# Substitutions in a minibinder against Csm2

The target is the bacterial CRISPR system Cms protein Csm2.

Target sequence: MNEVKERLEKLKKLSELKEEDFAIPKRGIAYKIAYDFSQGKRKITISQLRKIFSEILSTCEEAERDLVQARRKKVLIYPKIYYATGRGLIPLEFSKILETILDKVEDKEDFEKLKDFMMALVAYFTAFEKGEERYERF

Starting binder: MSEEIKNEDEFIEEFEKVMKLAKELGFSFEERAEIAGELLDVASKGGNVSKKSEELQEEIEKKPKEN

The two are predicted to dock like this:
């Protein structure tokens, strides 16, 4: 996980991240994050992940209309991450990864990449967490 | 978790200021999370966010860090 965090830290902007770097099964950053945090004693719950994802998605969609407002909404996500971490609802290392990702988001293209990254992350979490495969079959 | 922040513009302004300072001075994620919680608590209760922010900034600058 430190290697994933270091790779994200080296980015100047999130829009520099290519889909093959985050979406590829097993090697991609989104796969690795979701796999690591769907295992073990303090895994992330789908319910808590959905809340954080919903806030981030709403912010990304706002950026399509009003970038300045989207940047302000992004600021309000940080205390929600810190709160969930302090309550033990999400692991500390996952929260650090989210903070690093959000720190790389400034412009419209960054918000677009953020949306894509979060969608990949949620998809992998859903696949790993459920023993019963309830999601659809395309 | 927070239901409502009475003055979002003020909170956003002060939150960014406090968190940037803590990060620049090498505060850990856990330390920054505690600071964020103190400011959010004041904001959610309708307290004086600017005053709390000033107190936090003074505490951050006074605390001895490795740099």
């Amino acid at each position: 996980m430190n290697e994933v965090k270091e790779r994200l830290e080296k980015l100047k902007k999130l829009s520099e991240l290519k889909e093959e770097d985050f979406a590829i099964p097993k090697r991609g950053i989104a796969y690795k994050i979701a796999y690591d945090f769907s295992q073990g004693k303090r895994k992330i719950t789908i319910s808590q992940l959905r809340k954080i994802f919903s806030e981030i998605l709403s912010t990304c969609e706002e950026a399509e209309r009003d970038l300045v407002q989207a940047r302000r909404k992004k600021v309000l996500i940080y205390p929600k991450i810190y709160y969930a971490t302090g309550r033990g609802l999400i692991p500390l290392e996952f929260s650090k990864i989210l903070e690093t990702i959000l720190d790389k988001v400034e412009d419209k293209e960054d918000f677009e990449k953020l949306k894509d990254f979060m969608m990949a992350l949620v998809a992998y979490f859903t696949a790993f967490e459920k023993g019963e495969e309830r999601y659809e079959r395309f | 978790m927070s239901e409502e922040i009475k003055n979002e513009d003020e909170f956003i302004e002060e939150f960014e200021k406090v968190m940037k300072l803590a990060k620049e001075l090498g505060f850990s994620f856990e330390e920054r999370a505690e600071i964020a919680g103190e400011l959010l608590d004041v904001a959610s209760k309708g307290g004086n966010v600017s005053k709390k922010s000033e107190e936090l900034q003074e505490e951050i600058e006074k605390k001895p860090k490795e740099n």

All structures and binding outcomes here are computational predictions, not assay results.

## Trial 1: Met1 to Ile, Glu8 to Asn, Phe11 to Pro, Arg32 to Ser

Binder Met1 touches target Lys80, Glu8 grazes Leu76, Phe11 covers Leu76 and Pro79, and Arg32 forms a salt bridge with Glu99. Is this variant predicted to bind better?

Prediction: No, far worse. No reliable pose emerges. Proline may disrupt the first helix and serine cannot keep the salt bridge, but neither effect is isolated.

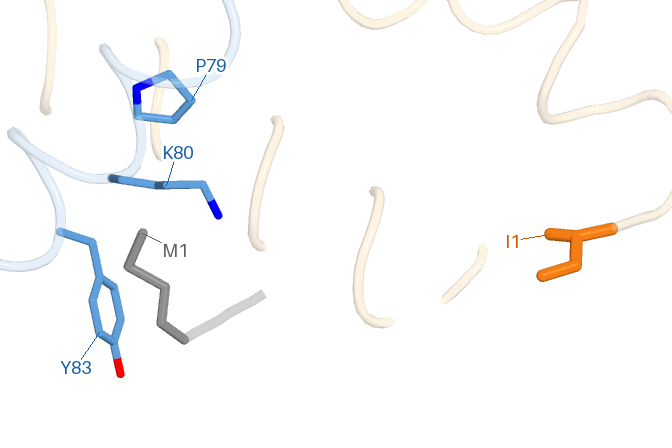
Met1 to Ile, overlaid on the earlier pose near target Pro79, Lys80 and Tyr83, with the old side chain gray, the new orange and target residues blue. Dashes in these pictures mark polar contacts in a single prediction; the description keeps to bonds found in a majority of the models.

## Trial 2: Phe29 to Thr

Binder Phe29, on the second helix, lies against target Tyr82, Thr85, Leu92, Ser95, Lys96 and Glu99. Which way does threonine shift predicted affinity?

Prediction: Sharply downward. The binder has no dependable placement. Threonine is probably too small to fill the space the ring occupies.

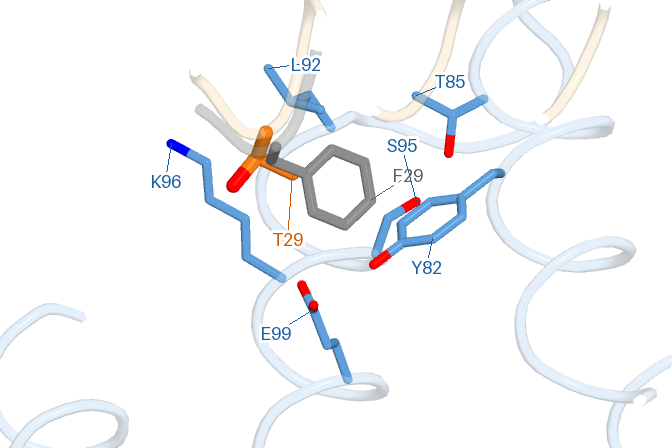
Phe29 to Thr near target Tyr82, Thr85 and Leu92.

## Trial 3: Met1 to Tyr, Ile12 to Phe, Glu30 to Ile, Arg32 to Tyr

Binder Ile12 nestles against target Arg72, Val75 and Leu76. Met1 meets Lys80, Glu30 meets Leu92, and Arg32 pairs with Glu99. Would binding be better or worse?

Prediction: Much worse, with no trustworthy pose. Phenylalanine may crowd position 12, and tyrosine removes the charge facing target Glu99.

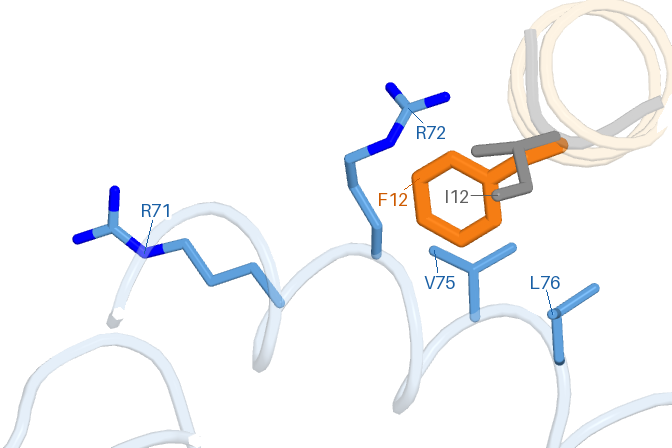
Ile12 to Phe, overlaid on the earlier pose near target Arg72, Val75 and Leu76.

## Trial 4: Asp9 to Glu

Binder Asp9, on the first helix, forms a salt bridge with target Arg72. Is the glutamate variant predicted to bind better?

Prediction: No, comparably, so Asp9 stays. The bridge persists, suggesting that flexible Arg72 accommodates either length of acid.

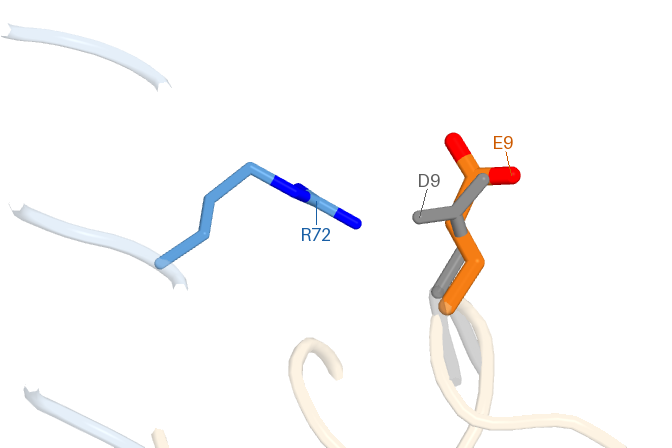
Asp9 to Glu beside target Arg72.

## Trial 5: Glu8 to Gly, Glu16 to Leu, Phe29 to Met

Binder Glu8 brushes target Leu76, Glu16 touches Val75, and Phe29 sits between Tyr82 and Leu92. Where does predicted affinity move?

Prediction: Steeply downward, and the placement is uncertain. Methionine lacks the flat ring, while glycine may loosen the first helix.

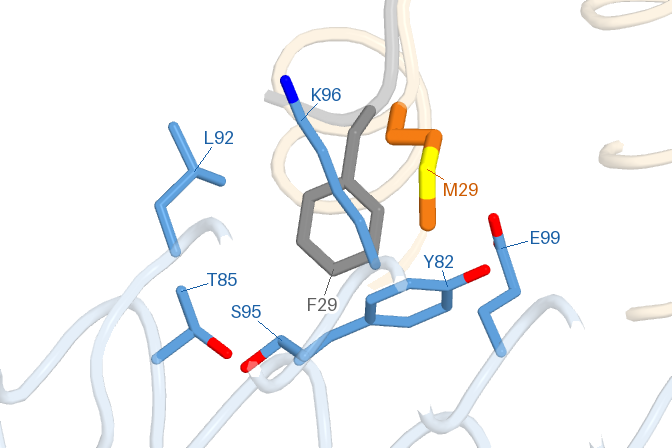
Phe29 to Met, overlaid on the earlier pose near target Tyr82 and Leu92.

## Trial 6: Glu8 to Ile, Ile12 to Asp, Lys23 to Arg

Binder Glu8 skims target Leu76, Ile12 contacts Arg72, Val75 and Leu76, and Lys23 forms a salt bridge with Asp103. Would the binder fare better or worse?

Prediction: Far worse, without a credible pose. Aspartate is a plausible cause, since it would put a charge against nonpolar side chains.

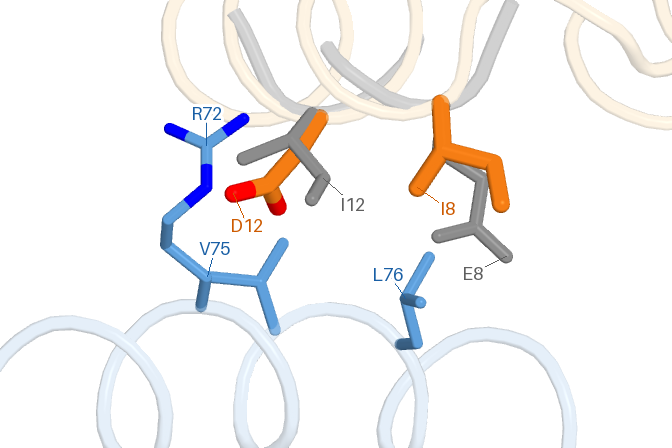
Ile12 to Asp and Glu8 to Ile, overlaid on the earlier pose near target Val75 and Leu76.

## Trial 7: Ile12 to Leu, Lys23 to Gln, Glu30 to Arg

Binder Ile12 meets target Arg72, Val75 and Leu76, Lys23 pairs with Asp103, and Glu30 rests on Leu92. Is stronger binding predicted?

Prediction: No, much weaker. No convincing complex forms. Leucine's different branching, the lost charge at 23 or the reversed charge at 30 could each contribute.

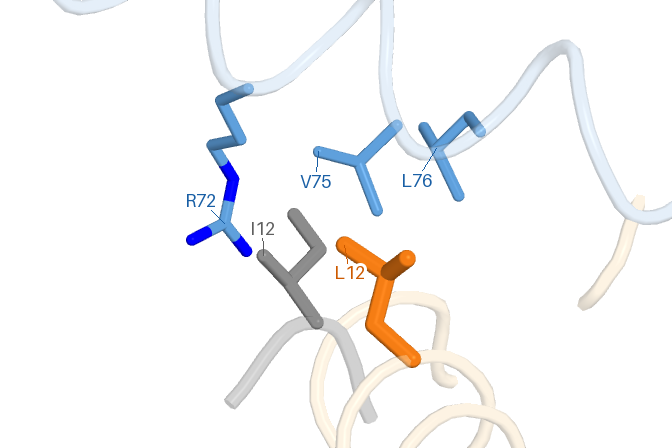
Ile12 to Leu near target Arg72, Val75 and Leu76.

## Trial 8: Glu8 to Lys, Ile12 to Val, Arg32 to Gln

Binder Glu8 grazes target Leu76, Ile12 covers it along with Arg72 and Val75, and Arg32 pairs with Glu99. How does predicted affinity shift?

Prediction: Far downward, leaving the pose unresolved. Valine offers less nonpolar surface and glutamine cannot form a salt bridge, and these losses may add up.

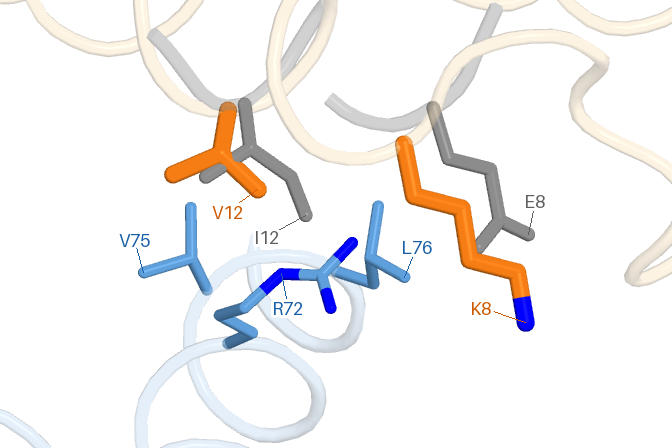
Ile12 to Val and Glu8 to Lys near target Val75 and Leu76.

## Trial 9: Ala36 to Ser

Binder Ala36, on the second helix, touches target Tyr82. Would serine bind better or worse?

Prediction: Better, and this becomes the working design. Ser36 still lies against Tyr82. A small polar group seems to suit the spot, though the contacts do not explain the gain.

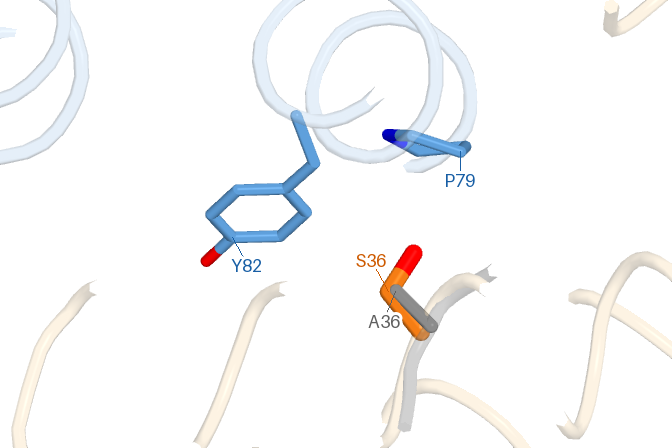
Ala36 to Ser near target Pro79 and Tyr82.

## Trial 10: Asp9 to Tyr, Ile12 to Thr, Phe15 to Tyr, Lys23 to Asn

Binder Asp9 and Lys23 pair with target Arg72 and Asp103. Ile12 touches Arg72, Val75 and Leu76, and Phe15 touches Val75, Tyr78 and Pro79. Is this predicted to be the better binder?

Prediction: No, far worse. Thr12 and Tyr15 keep the same neighbors, but Tyr9 only leans on target Arg72 and Asn23 makes no lasting contact. Binder Met19 gains contact with Tyr82, while Phe11 loses Pro79 and Glu30 loses Leu92. Two missing salt bridges and added polarity on a nonpolar patch may explain the drop.

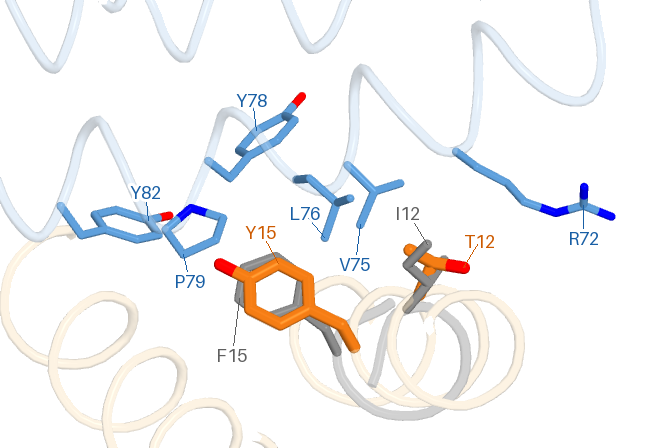
Phe15 to Tyr and Ile12 to Thr near target Val75, Leu76, Tyr78 and Pro79.

## Trial 11: Asp9 to Arg, Phe15 to Leu, Phe29 to Ile, Ala33 to Lys

Binder Asp9 pairs with target Arg72, Phe15 covers Val75, Tyr78 and Pro79, and Phe29 and Ala33 both meet Tyr82. Which way does predicted affinity go?

Prediction: Strongly downward, with no reliable placement. Two rings disappear, arginine may repel target Arg72, and lysine may crowd Tyr82.

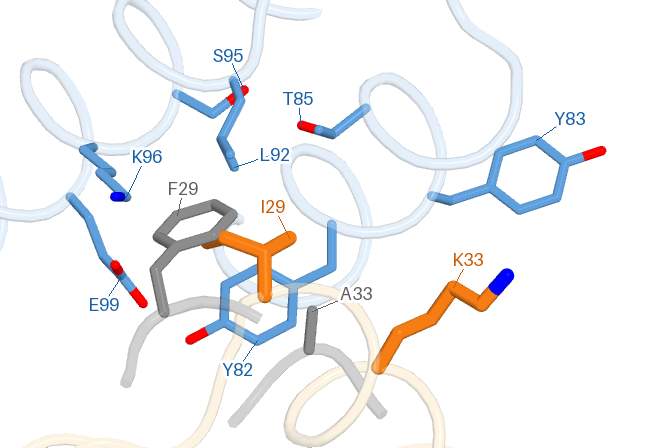
Phe29 to Ile and Ala33 to Lys near target Tyr82 and Leu92.

## Trial 12: Phe11 to Val, Lys23 to Phe, Phe29 to Trp, Glu30 to Ser

Binder Phe11 covers target Leu76 and Pro79, Lys23 pairs with Asp103, and Phe29 and Glu30 share Leu92. Would binding improve or suffer?

Prediction: It suffers greatly, and the pose is doubtful. Tryptophan may be too bulky and valine too small, but neither is tested alone.

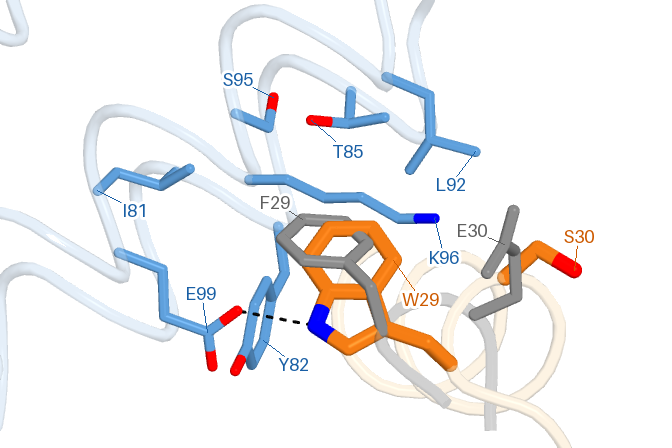
Phe29 to Trp and Glu30 to Ser near target Tyr82 and Leu92.

## Trial 13: Met1 to Gln, Met19 to Arg, Arg32 to Lys

In the working design, Met1 has no steady partner, Met19 only brushes target Tyr82, and Arg32 pairs with Glu99. Is this variant predicted to bind better?

Prediction: Yes, and all three substitutions carry forward. Arg19 lies against target Tyr78, hydrogen-bonds to Tyr82 and forms salt bridges with Glu99 and Asp103. Lys32 keeps the Glu99 bridge and adds contact with Tyr82, while Gln1 stays free. Binder Glu8, Phe15 and Lys23 also settle against Leu76, Tyr82 and Asp103, respectively. Arginine's reach to both acids is the likeliest benefit, though it is not isolated.

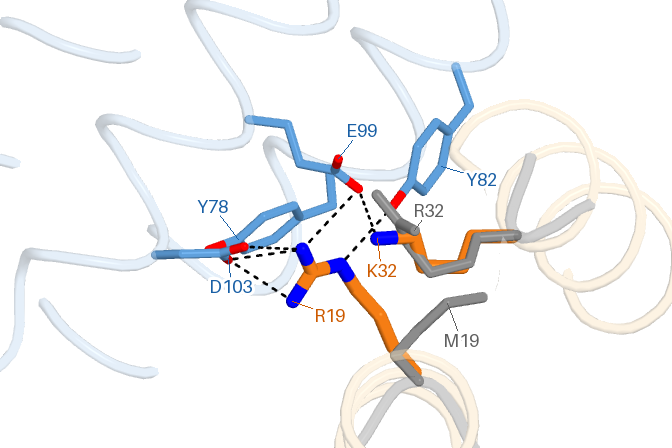
Met19 to Arg and Arg32 to Lys among target Tyr78, Tyr82, Glu99 and Asp103.

## Trial 14: Phe11 to Val, Arg19 to Gln, Phe29 to Leu, Glu30 to His

Binder Phe11 covers target Leu76 and Pro79, and Arg19 links Tyr78, Tyr82, Glu99 and Asp103. Phe29 now also reaches Ile81, and Glu30 touches Leu92. Where does predicted affinity head?

Prediction: Sharply downward, with no dependable pose. Giving up two rings and the charge at 19 probably weakens both helices' hold.

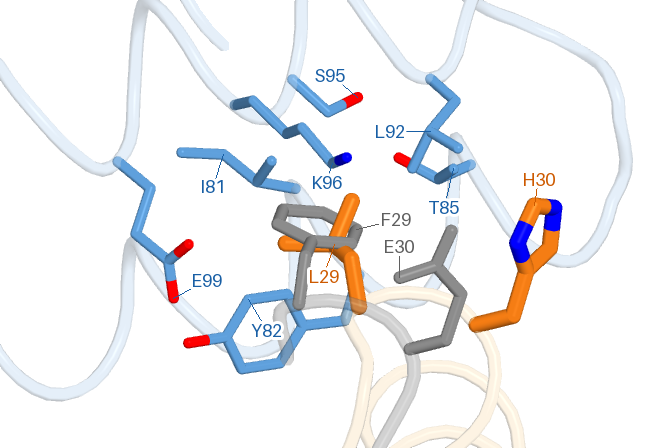
Phe29 to Leu and Glu30 to His near target Ile81, Tyr82 and Leu92.

## Trial 15: Ile12 to Gln, Phe15 to Leu, Ala33 to Ile

Binder Ile12 and Phe15 together cover target Arg72, Val75, Leu76, Tyr78, Pro79 and Tyr82, which Ala33 also touches. Would binding be better or worse?

Prediction: Much worse, and no clear placement emerges. The first helix loses nonpolar surface, and isoleucine may be too large beside target Tyr82.

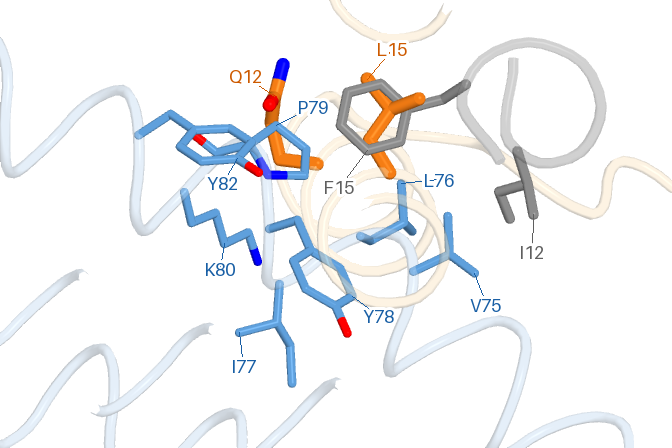
Phe15 to Leu and Ile12 to Gln, overlaid on the earlier pose near target Val75, Tyr78 and Pro79.

## Trial 16: Ser2 to Thr, Glu8 to Lys, Ser53 to Ala, Pro64 to Ala

Binder Glu8 rests on target Leu76. Ser2, in the opening loop, and Ser53 and Pro64, on the third helix, have no steady target contacts. Is stronger binding predicted?

Prediction: Yes, and this becomes the working design. Thr2 meets target Pro79 and Lys80, while Lys8 only skims Leu76. The alanines stay off the target and may stabilize their helix. Either that or the new loop contact could explain the gain. Lys8 is tolerated here, which points to its companions as the problem in trial 8.

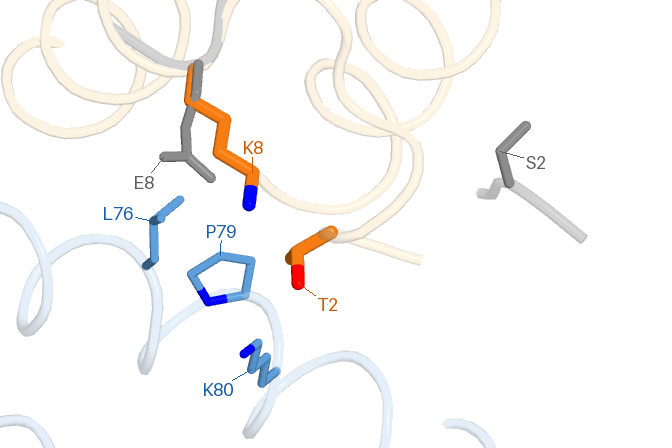
Ser2 to Thr and Glu8 to Lys near target Leu76, Pro79 and Lys80, with the old binder overlaid on the new pose.

## Trial 17: Phe29 to Tyr

Binder Phe29 contacts target Ile81, Tyr82, Thr85, Leu92, Ser95, Lys96 and Glu99. Which way does tyrosine shift predicted affinity?

Prediction: Neither way, so Phe29 stays. Tyr29 hydrogen-bonds to target Thr85 and Ser95 but no longer touches Ile81. Binder Phe15 and Lys32 lose Tyr82, and Glu30 loses Leu92. The new bonds may just offset the lost packing.

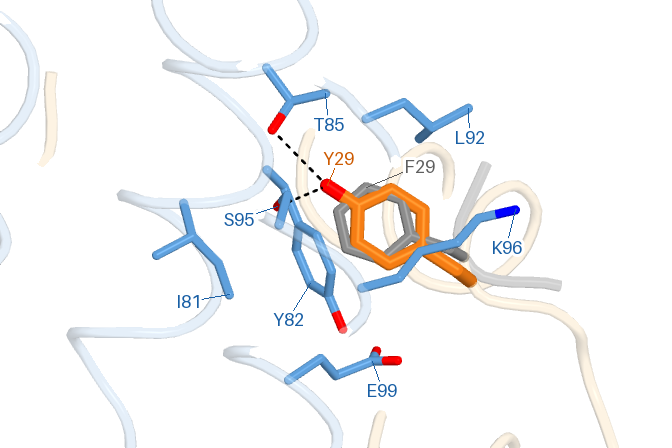
Phe29 to Tyr near target Ile81, Thr85 and Ser95.

## What the predictions favor

The best design combines the substitutions of trials 9, 13 and 16. It is predicted to bind far better than the start, with a confidently modelled interface in which Gln1 also touches target Tyr83.

Final binder: QTEEIKNKDEFIEEFEKVRKLAKELGFSFEEKAEISGELLDVASKGGNVSKKAEELQEEIEKKAKEN

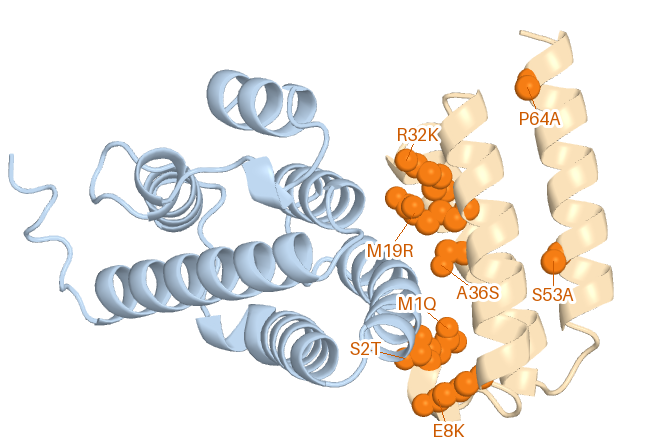
The final complex, with the target pale blue, the binder pale orange and side chains that differ from the start as orange spheres.

The predictions favor nonpolar Phe11, Ile12 and Phe15 on the binder, covering the target from Val75 to Pro79. Position 29 suits a six-membered aromatic ring, phenylalanine or tyrosine, between target Tyr82 and Leu92. Small binder residues, Ala33 and Ser36, fit beside Tyr82.

Around this core, the predictions favor matched charges: an acid at binder position 9 for target Arg72, Arg19 for Glu99 and Asp103, and a positive side chain at 32 for Glu99, with Lys23 near Asp103.

They argue against shrinking the rings, replacing Ile12, enlarging Ala33 or removing salt bridges. Apart from Phe29 to Thr, these warnings come from grouped substitutions, so each position's share remains uncertain.